# A Two-Helix Minibinder on a DUF2384 Protein

The surface that the binder covers on this bacterial DUF2384 domain-containing protein is mostly helical. A nonpolar patch of leucines, alanines and valine runs across it, flanked by arginines and ending at a short loop. The binder, 66 residues long, lays two helices against it.

Target sequence: MPIAEKNRRAQVALEAFRRLAERWKLRIEDQEVLLATPRRTLYHWAERPESARPDRDKLERISYLLGILGGLAAVYGDNVRADEWLRRPNDAFGGQAPLERMLQGNVGDLAAVRAYVDRFAHVGW

Starting binder sequence: EDEEMLQFLENAARGLEKVYKQEIKQAEKKGNPEKVKKLKKELKEFAKDFKEVMKEVKEEEKKAEQ

Structure prediction before any mutation:
């Protein structure tokens, strides 16, 4: 696969993540945890997207996050309800909010939240 | 795997488009035409970039099969 195509895929993924972070009103501390990436690198990627080289782990994390975003949009017709779901304690996560589970920092935590949301979303993607 | 990542990105892009459409609908309901214009432009740009990425990846898959 040509380097230019991998770079373009990375740029689109990072732009989508920045949109997600704005949508969920994530602090930079949260973004560092969700992508396992220091804020200095996140700022550099935002300033110089053409030079961004996120590794496979970062792209996989972004994929899970975007899947959660899309699944919540499919289930809730209202962005306020979707945002509240992320922050409301949930028995499926031991009484933690789904966002708190995601902030434990492992890609498996993102996958667990994604899997839960997929049970309610029917939109084929 | 590249095929699995493509499917995830495609599904995620459709989800993001739904969020944009919901936000545009809400901005229209609240009578905020500047926000509607901004959101429609952002959605159009995102959709264009994503379509170009998908086209490039499909061409690479086609070459790899030969």
């Amino acid at each position: 696969m040509p380097i230019a195509e991998k770079n373009r895929r990375a740029q689109v993924a990072l732009e989508a993540f920045r949109r997600l972070a704005e949508r969920w009103k994530l602090r930079i501390e949260d973004q560092e945890v969700l992508l396992a990436t220091p804020r200095r690198t996140l700022y550099h990627w935002a300033e110089r997207p053409e030079s961004a080289r996120p590794d496979r782990d970062k792209l996989e994390r972004i994929s899970y996050l975007l899947g959660i975003l899309g699944g919540l949009a499919a289930v809730y017709g209202d962005n306020v309800r979707a945002d509240e779901w992320l922050r409301r304690p949930n028995d499926a996560f031991g009484g933690q909010a789904p966002l708190e589970r995601m902030l434990q920092g492992n890609v498996g935590d993102l996958a667990a939240v994604r899997a839960y949301v997929d049970r309610f979303a029917h939109v084929g993607w | 795997e590249d095929e699995e990542m493509l499917q995830f990105l495609e599904n995620a892009a459709r989800g993001l488009e739904k969020v944009y459409k919901q936000e545009i609908k809400q901005a229209e309901k609240k009578g905020n035409p500047e926000k509607v214009k901004k959101l429609k432009k952002e959605l159009k740009e995102f959709a264009k970039d994503f379509k170009e990425v998908m086209k490039e990846v499909k061409e690479e898959e086609k070459k790899a099969e030969q």

Both the complexes and the binding outcomes described here are computed, not measured. Each trial places one or more substitutions in the running best, initially the starting binder, and is judged against it.

## The central patch and its borders

Trial 1 makes N11W+V53D, and versus the running best this variant is probably the weaker binder. Binder N11, in helix 1, has no steady target contact, while V53, in helix 2, rests against target R8, R9 and V12. The variant yields no reliable model of the complex. A charge beside V12 or the bulk of tryptophan could be responsible.

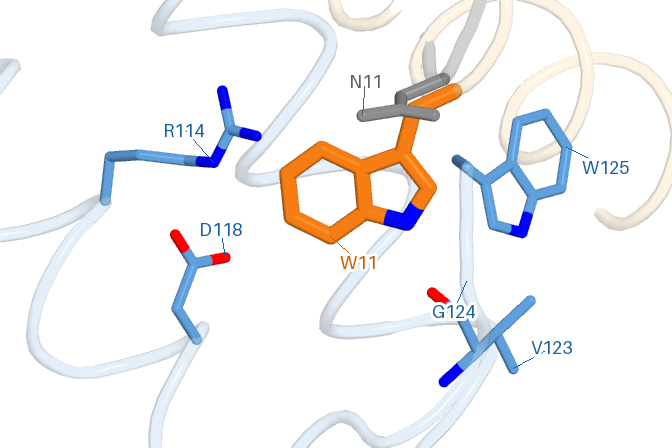
N11W laid onto the earlier design's pose near target R114, D118 and W125, with the old side chain gray, the new one orange and target residues blue. The close-ups each come from a single predicted structure, whose polar contacts are dashed; a bond that most other predictions lack is treated as absent in the text.

Trial 2 makes A12M, and the binder is predicted to hold the target far more firmly. The alanine in helix 1 touches only target L66, whereas methionine reaches A13, L59, I62, S63 and L66. Its long, flexible side chain appears to fill a largely nonpolar pocket that a methyl group leaves empty. Nearby, binder E4 gains a salt bridge to target R56. This variant becomes the running best.

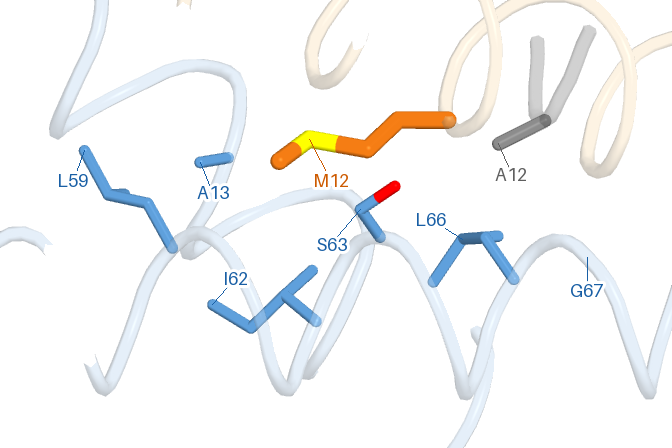
A12M among target A13, L59, I62, S63 and L66.

In trial 3, N11T+V19I+V57A greatly weakens the predicted association. In the running best, binder N11 now hydrogen-bonds to target S63, V19 lies against target L69, and V57 grazes target R9. The variant cannot be placed with confidence. Threonine may miss the hydrogen bond, or isoleucine may crowd its site, but the three effects are inseparable.

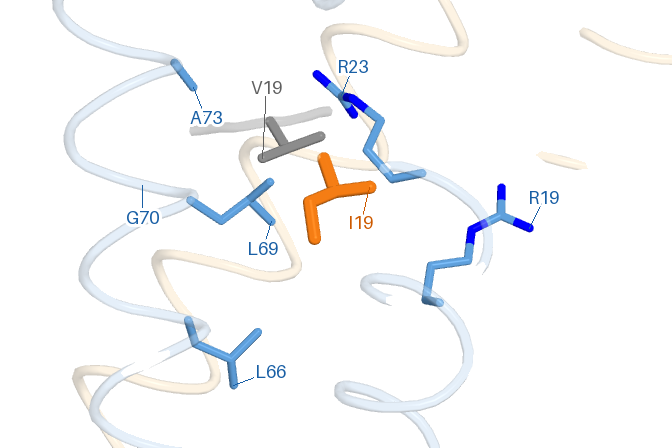
V19I near target R23, L66, L69 and A73.

Trial 4 makes F8I, whose predicted effect on binding is about neutral. Binder F8 covers target L59, E60 and S63. Isoleucine keeps the first two contacts and adds a backbone hydrogen bond with S63, although binder N11 loses its own bond to that serine. An aromatic ring seems dispensable here. With no clear gain, F8 stays.

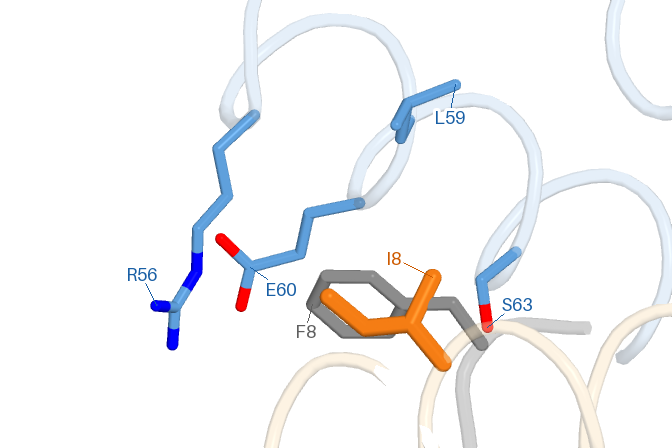
F8I beside target R56, L59, E60 and S63.

For trial 5, there is reason to expect that F8Y+M12R+E52D makes binding much weaker. No dependable complex emerges. Arginine would bring a charge into the pocket that binder M12 fills, which is the most plausible cause. However, the ring over target L59 also gains a hydroxyl, and the acid that pairs with target R8 is shortened.

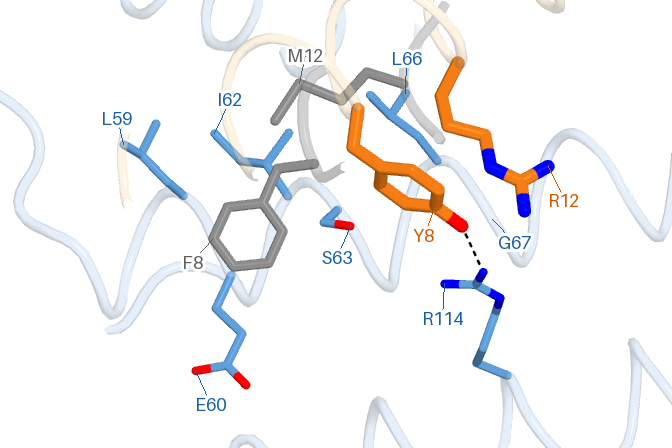
M12R and F8Y near target L59, I62, S63 and L66.

## The arginine-lined flank

Trial 6 makes V53L, and the variant is probably a far weaker binder than the running best. Binder V53 nestles among target R8, R9 and V12, and with leucine the model finds no trustworthy arrangement. Since both residues are nonpolar, the likely issue is shape: leucine branches farther from the backbone and may not fit where the compact valine does.

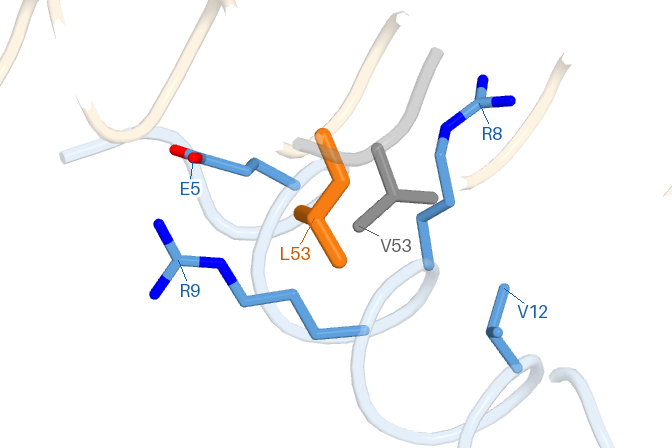
V53L beside target E5, R8, R9 and V12.

With L9I+K18E+F50M in trial 7, the binder is expected to hold the target much less firmly. All three original residues touch the target: L9 at R9, K18 at G70 and F50 at V12. The variant has no well-defined bound structure, so the cost cannot be apportioned among the altered branching, the reversed charge and the lost ring.

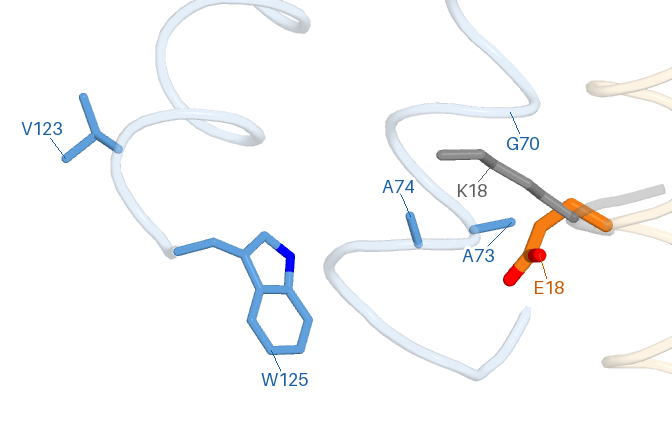
K18E near target G70, A73, A74 and W125.

In trial 8, E23D+E42D sharply weakens the modeled association. Each binder acid keeps its charge but loses one methylene. D23 still forms a salt bridge with target R23, whereas D42 loses the one that E42 makes with target R19. Binder V53 also slips off target V12, and Q26 off target D78. Reach appears to matter as well as charge, although neither substitution is tested alone.

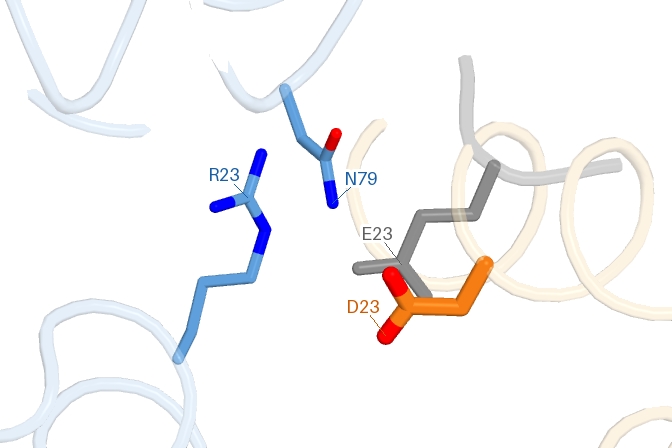
E23D beside target R23 and N79.

Trial 9 makes F8T+Y20E, with a strongly unfavorable predicted effect on binding. Binder F8 covers target L59, E60 and S63, and Y20 hydrogen-bonds to target R19. Threonine offers less nonpolar surface than either phenylalanine or isoleucine, and glutamate replaces a large ring with a charge. Either might explain why the variant has no convincing placement.

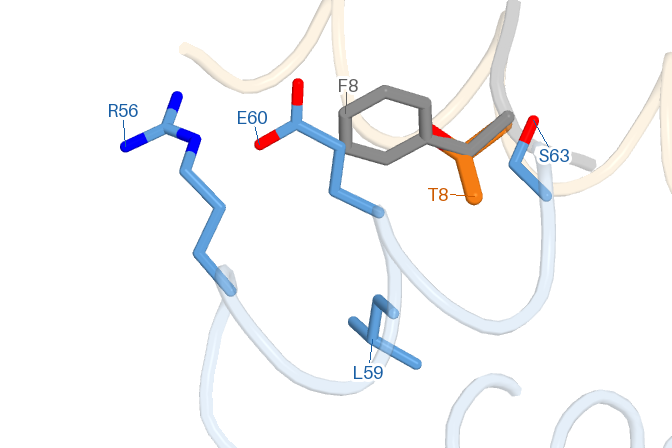
F8T near target R56, L59, E60 and S63.

Trial 10 makes V57I, and there is reason to expect much weaker binding. Binder V57 only brushes target R9, yet one added carbon leaves the complex without a reliable model. So slight a contact does not explain so large an effect.

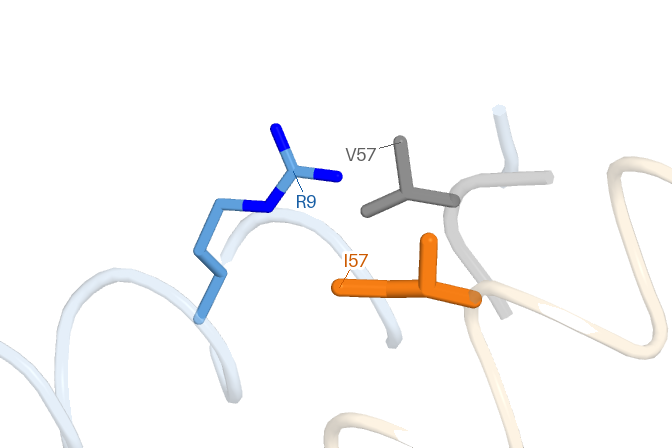
V57I beside target R9.

Trial 11 makes R14Y+E23Q, probably a much weaker binder than the running best. Binder R14 lies against target W125, and E23 pairs with target R23. Glutamine retains the length of glutamate but cannot form a salt bridge, while tyrosine removes a positive charge next to the tryptophan ring. No credible complex is available to distinguish these effects.

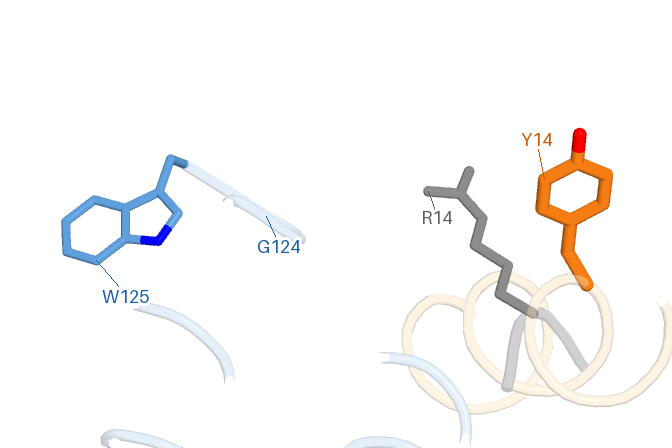
R14Y near target G124 and W125.

## Along the length of helix 1

With E4R+V19A+K29R in trial 12, the binder is predicted to hold the target more firmly. Binder A19 keeps the contact with target L69 and gains a backbone hydrogen bond with target R23, perhaps because a smaller side chain allows a closer approach. Binder R29 hydrogen-bonds to the backbone of target G77, where lysine has no steady contact. Binder R4 still touches target R56 but trades a salt bridge for neighboring like charges. The gain belongs to the set, and all three are carried into the new running best.

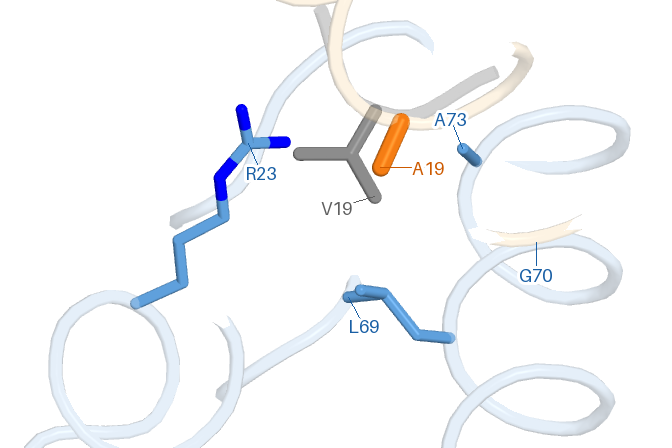
V19A near target R23, L69, G70 and A73.

In trial 13, F8K+A19P+E52M greatly weakens the predicted association. The bound structure is uncertain, and each substitution suggests a reason. Lysine puts a positive charge near target R56, which binder F8 now also touches. Proline tends to disrupt a helix, here beside target L69 and R23. Methionine cannot sustain the salt bridge from binder E52 to target R8.

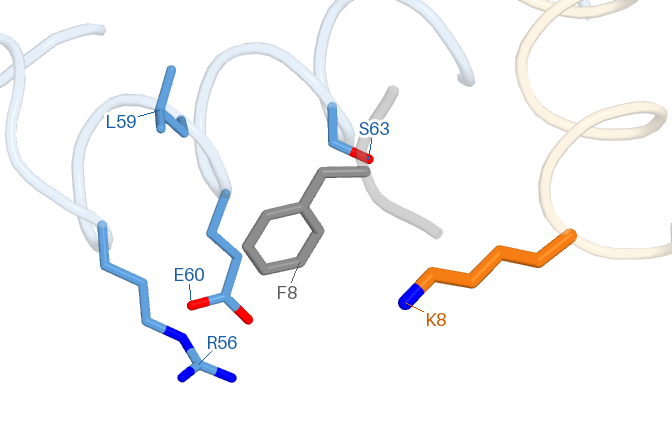
F8K laid onto the earlier design's pose, near target R56, L59, E60 and S63.

Trial 14 makes F8Y+R29E, with an essentially neutral predicted effect on binding. Binder Y8 retains target L59, E60 and S63 but not R56, and E29 gives up the hydrogen bond to target G77. Binder L16 regains a contact with target L66. Unless the effects cancel, the bond to G77 contributes little and tyrosine is acceptable at position 8, which casts further suspicion on M12R or E52D in trial 5. Neither substitution is kept.

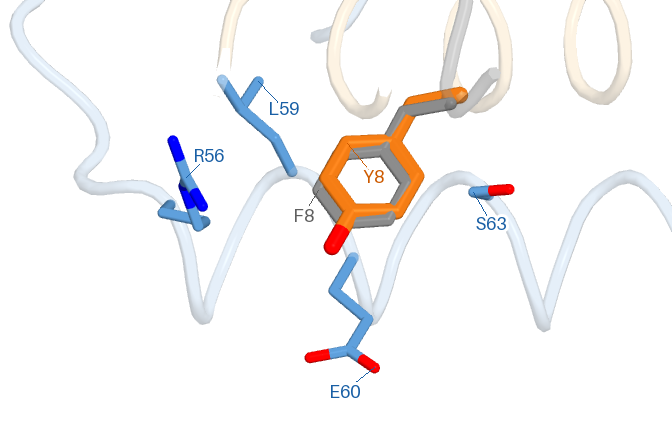
F8Y beside target R56, L59, E60 and S63.

For trial 15, there is reason to expect that L9Y+Y20L makes binding stronger. Binder L9 has no steady contact in the running best, whereas Y9 lies against target R9, and aromatic rings are good partners for arginine. Binder Y20 touches target R23, while L20 only skims target R19. Elsewhere, binder M5, L16 and E42 gain packing against target R56, L66 and R19, respectively. The new ring is a plausible contributor, but the smaller residue at position 20 may also help the helices settle. The pair joins the running best.

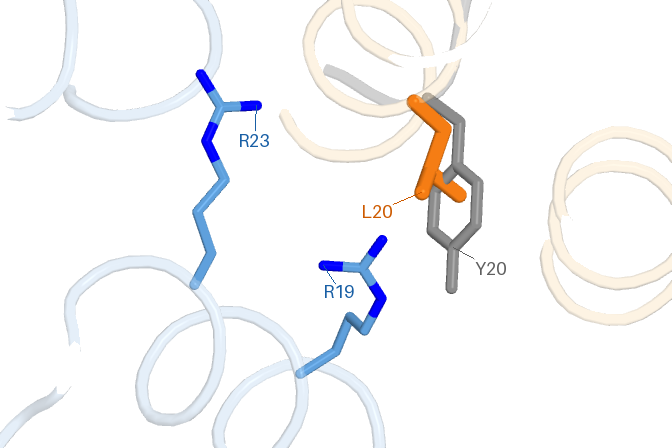
Y20L near target R19 and R23.

## The target loop and the outer edges

Trial 16 makes N32D+K63E, and the variant is probably about as good a binder as the running best. Neither position, one in the binder's connecting loop and one late in helix 2, has a steady target contact before or after. Extra negative charge away from the interface seems to offer nothing, and the pair is set aside.

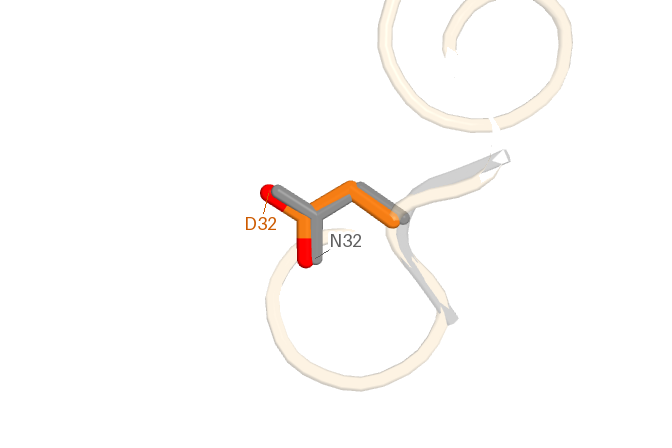
N32D, with no target residue close enough to be drawn.

With Q22S+E61I in trial 17, the binder is expected to hold the target about as firmly as before. Binder Q22 hydrogen-bonds to target R23 and the backbone of Y76, and touches A73 and N79. Serine makes only a hydrogen bond to N79, while binder Q26 gains packing on that same residue, possibly in compensation. Binder position 61 stays clear of the target. The running best is unchanged.

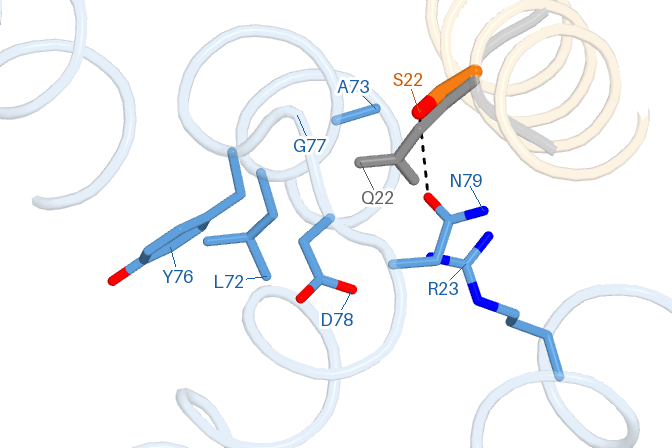
Q22S near target R23, A73, Y76 and N79.

In trial 18, G15E+Q22R greatly weakens the computed association. Binder G15 barely meets target L66 and G70, whereas glutamate presses against L66 and G67. Binder R22 touches target A73 and A74 and hydrogen-bonds to the A73 backbone, but loses the glutamine's bonds to R23 and Y76. Farther along, binder F8 and M12 both lose target L59. A charged side chain in the narrow glycine site may lever the helix away, although the arginine could share the blame.

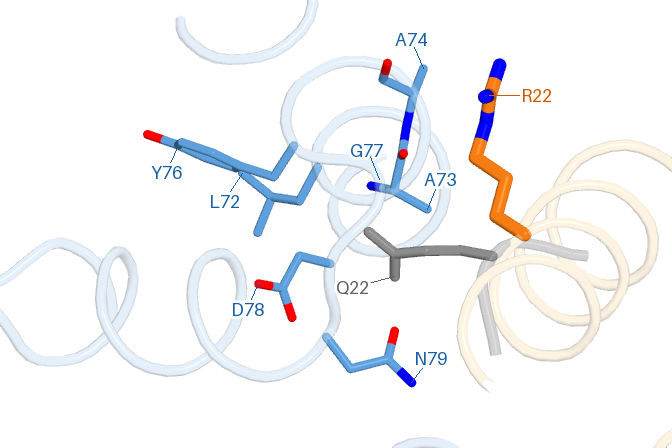
Q22R near target A73, A74, Y76 and N79.

Trial 19 makes M5E, whose predicted effect on binding is roughly neutral. Binder M5 rests on target R56 and L59, while glutamate only grazes these and R9. Binder E56 also loses its salt bridge to target R8. Attraction to the nearby arginines may offset the lost packing, or this edge position may simply matter little. M5 is retained.

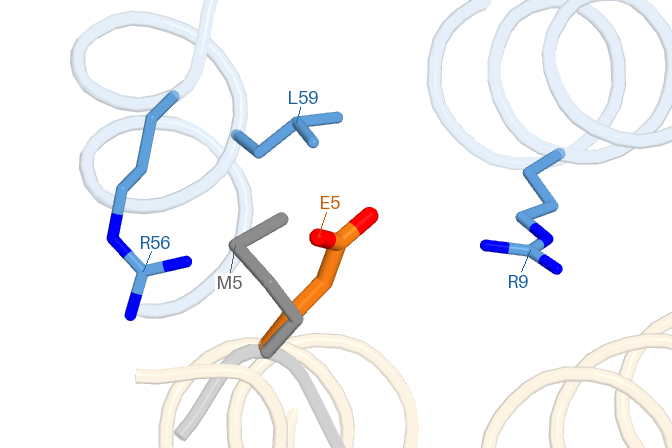
M5E near target R9, R56 and L59.

## The assembled interface

The best design overall comes from trial 15 and carries E4R+L9Y+A12M+V19A+Y20L+K29R. It is predicted to bind far more strongly than the starting binder, and its interface is modeled with confidence.

Final binder sequence: EDERMLQFYENMARGLEKALKQEIKQAERKGNPEKVKKLKKELKEFAKDFKEVMKEVKEEEKKAEQ

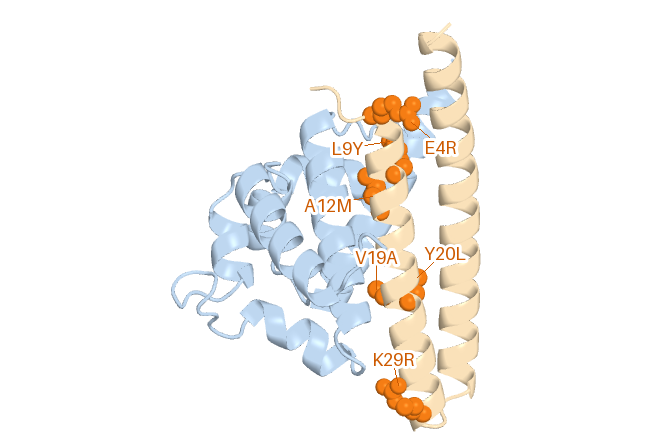
The whole final complex, with the target pale blue, the binder pale orange and the side chains that differ from the start as orange spheres.

The predictions favor, above all, a long nonpolar side chain at binder position 12, where methionine fills the pocket among target A13, L59, I62 and L66. This is the only gain traced to a single substitution. Around it, they favor a sizable hydrophobic or aromatic residue at position 8, with L16, F46 and F50 covering the rest of the patch in the final model. Tyrosine at 9 with leucine at 20, and alanine at 19 with arginines at 4 and 29, are favored as groups.

On the flank, the models favor full-length glutamates at binder positions 23, 42 and 52, facing target R23, R19 and R8, though this evidence comes from combined substitutions. Positions 5, 32, 61 and 63 appear tolerant, and position 22 accepts serine as well as glutamine.

The clearest thing to avoid is enlarging binder V53 or V57, where one extra carbon carries a large predicted cost. Combined trials also argue against a charge at positions 12 or 15, proline at 19, and shortening or neutralizing the acids that reach the target's arginines.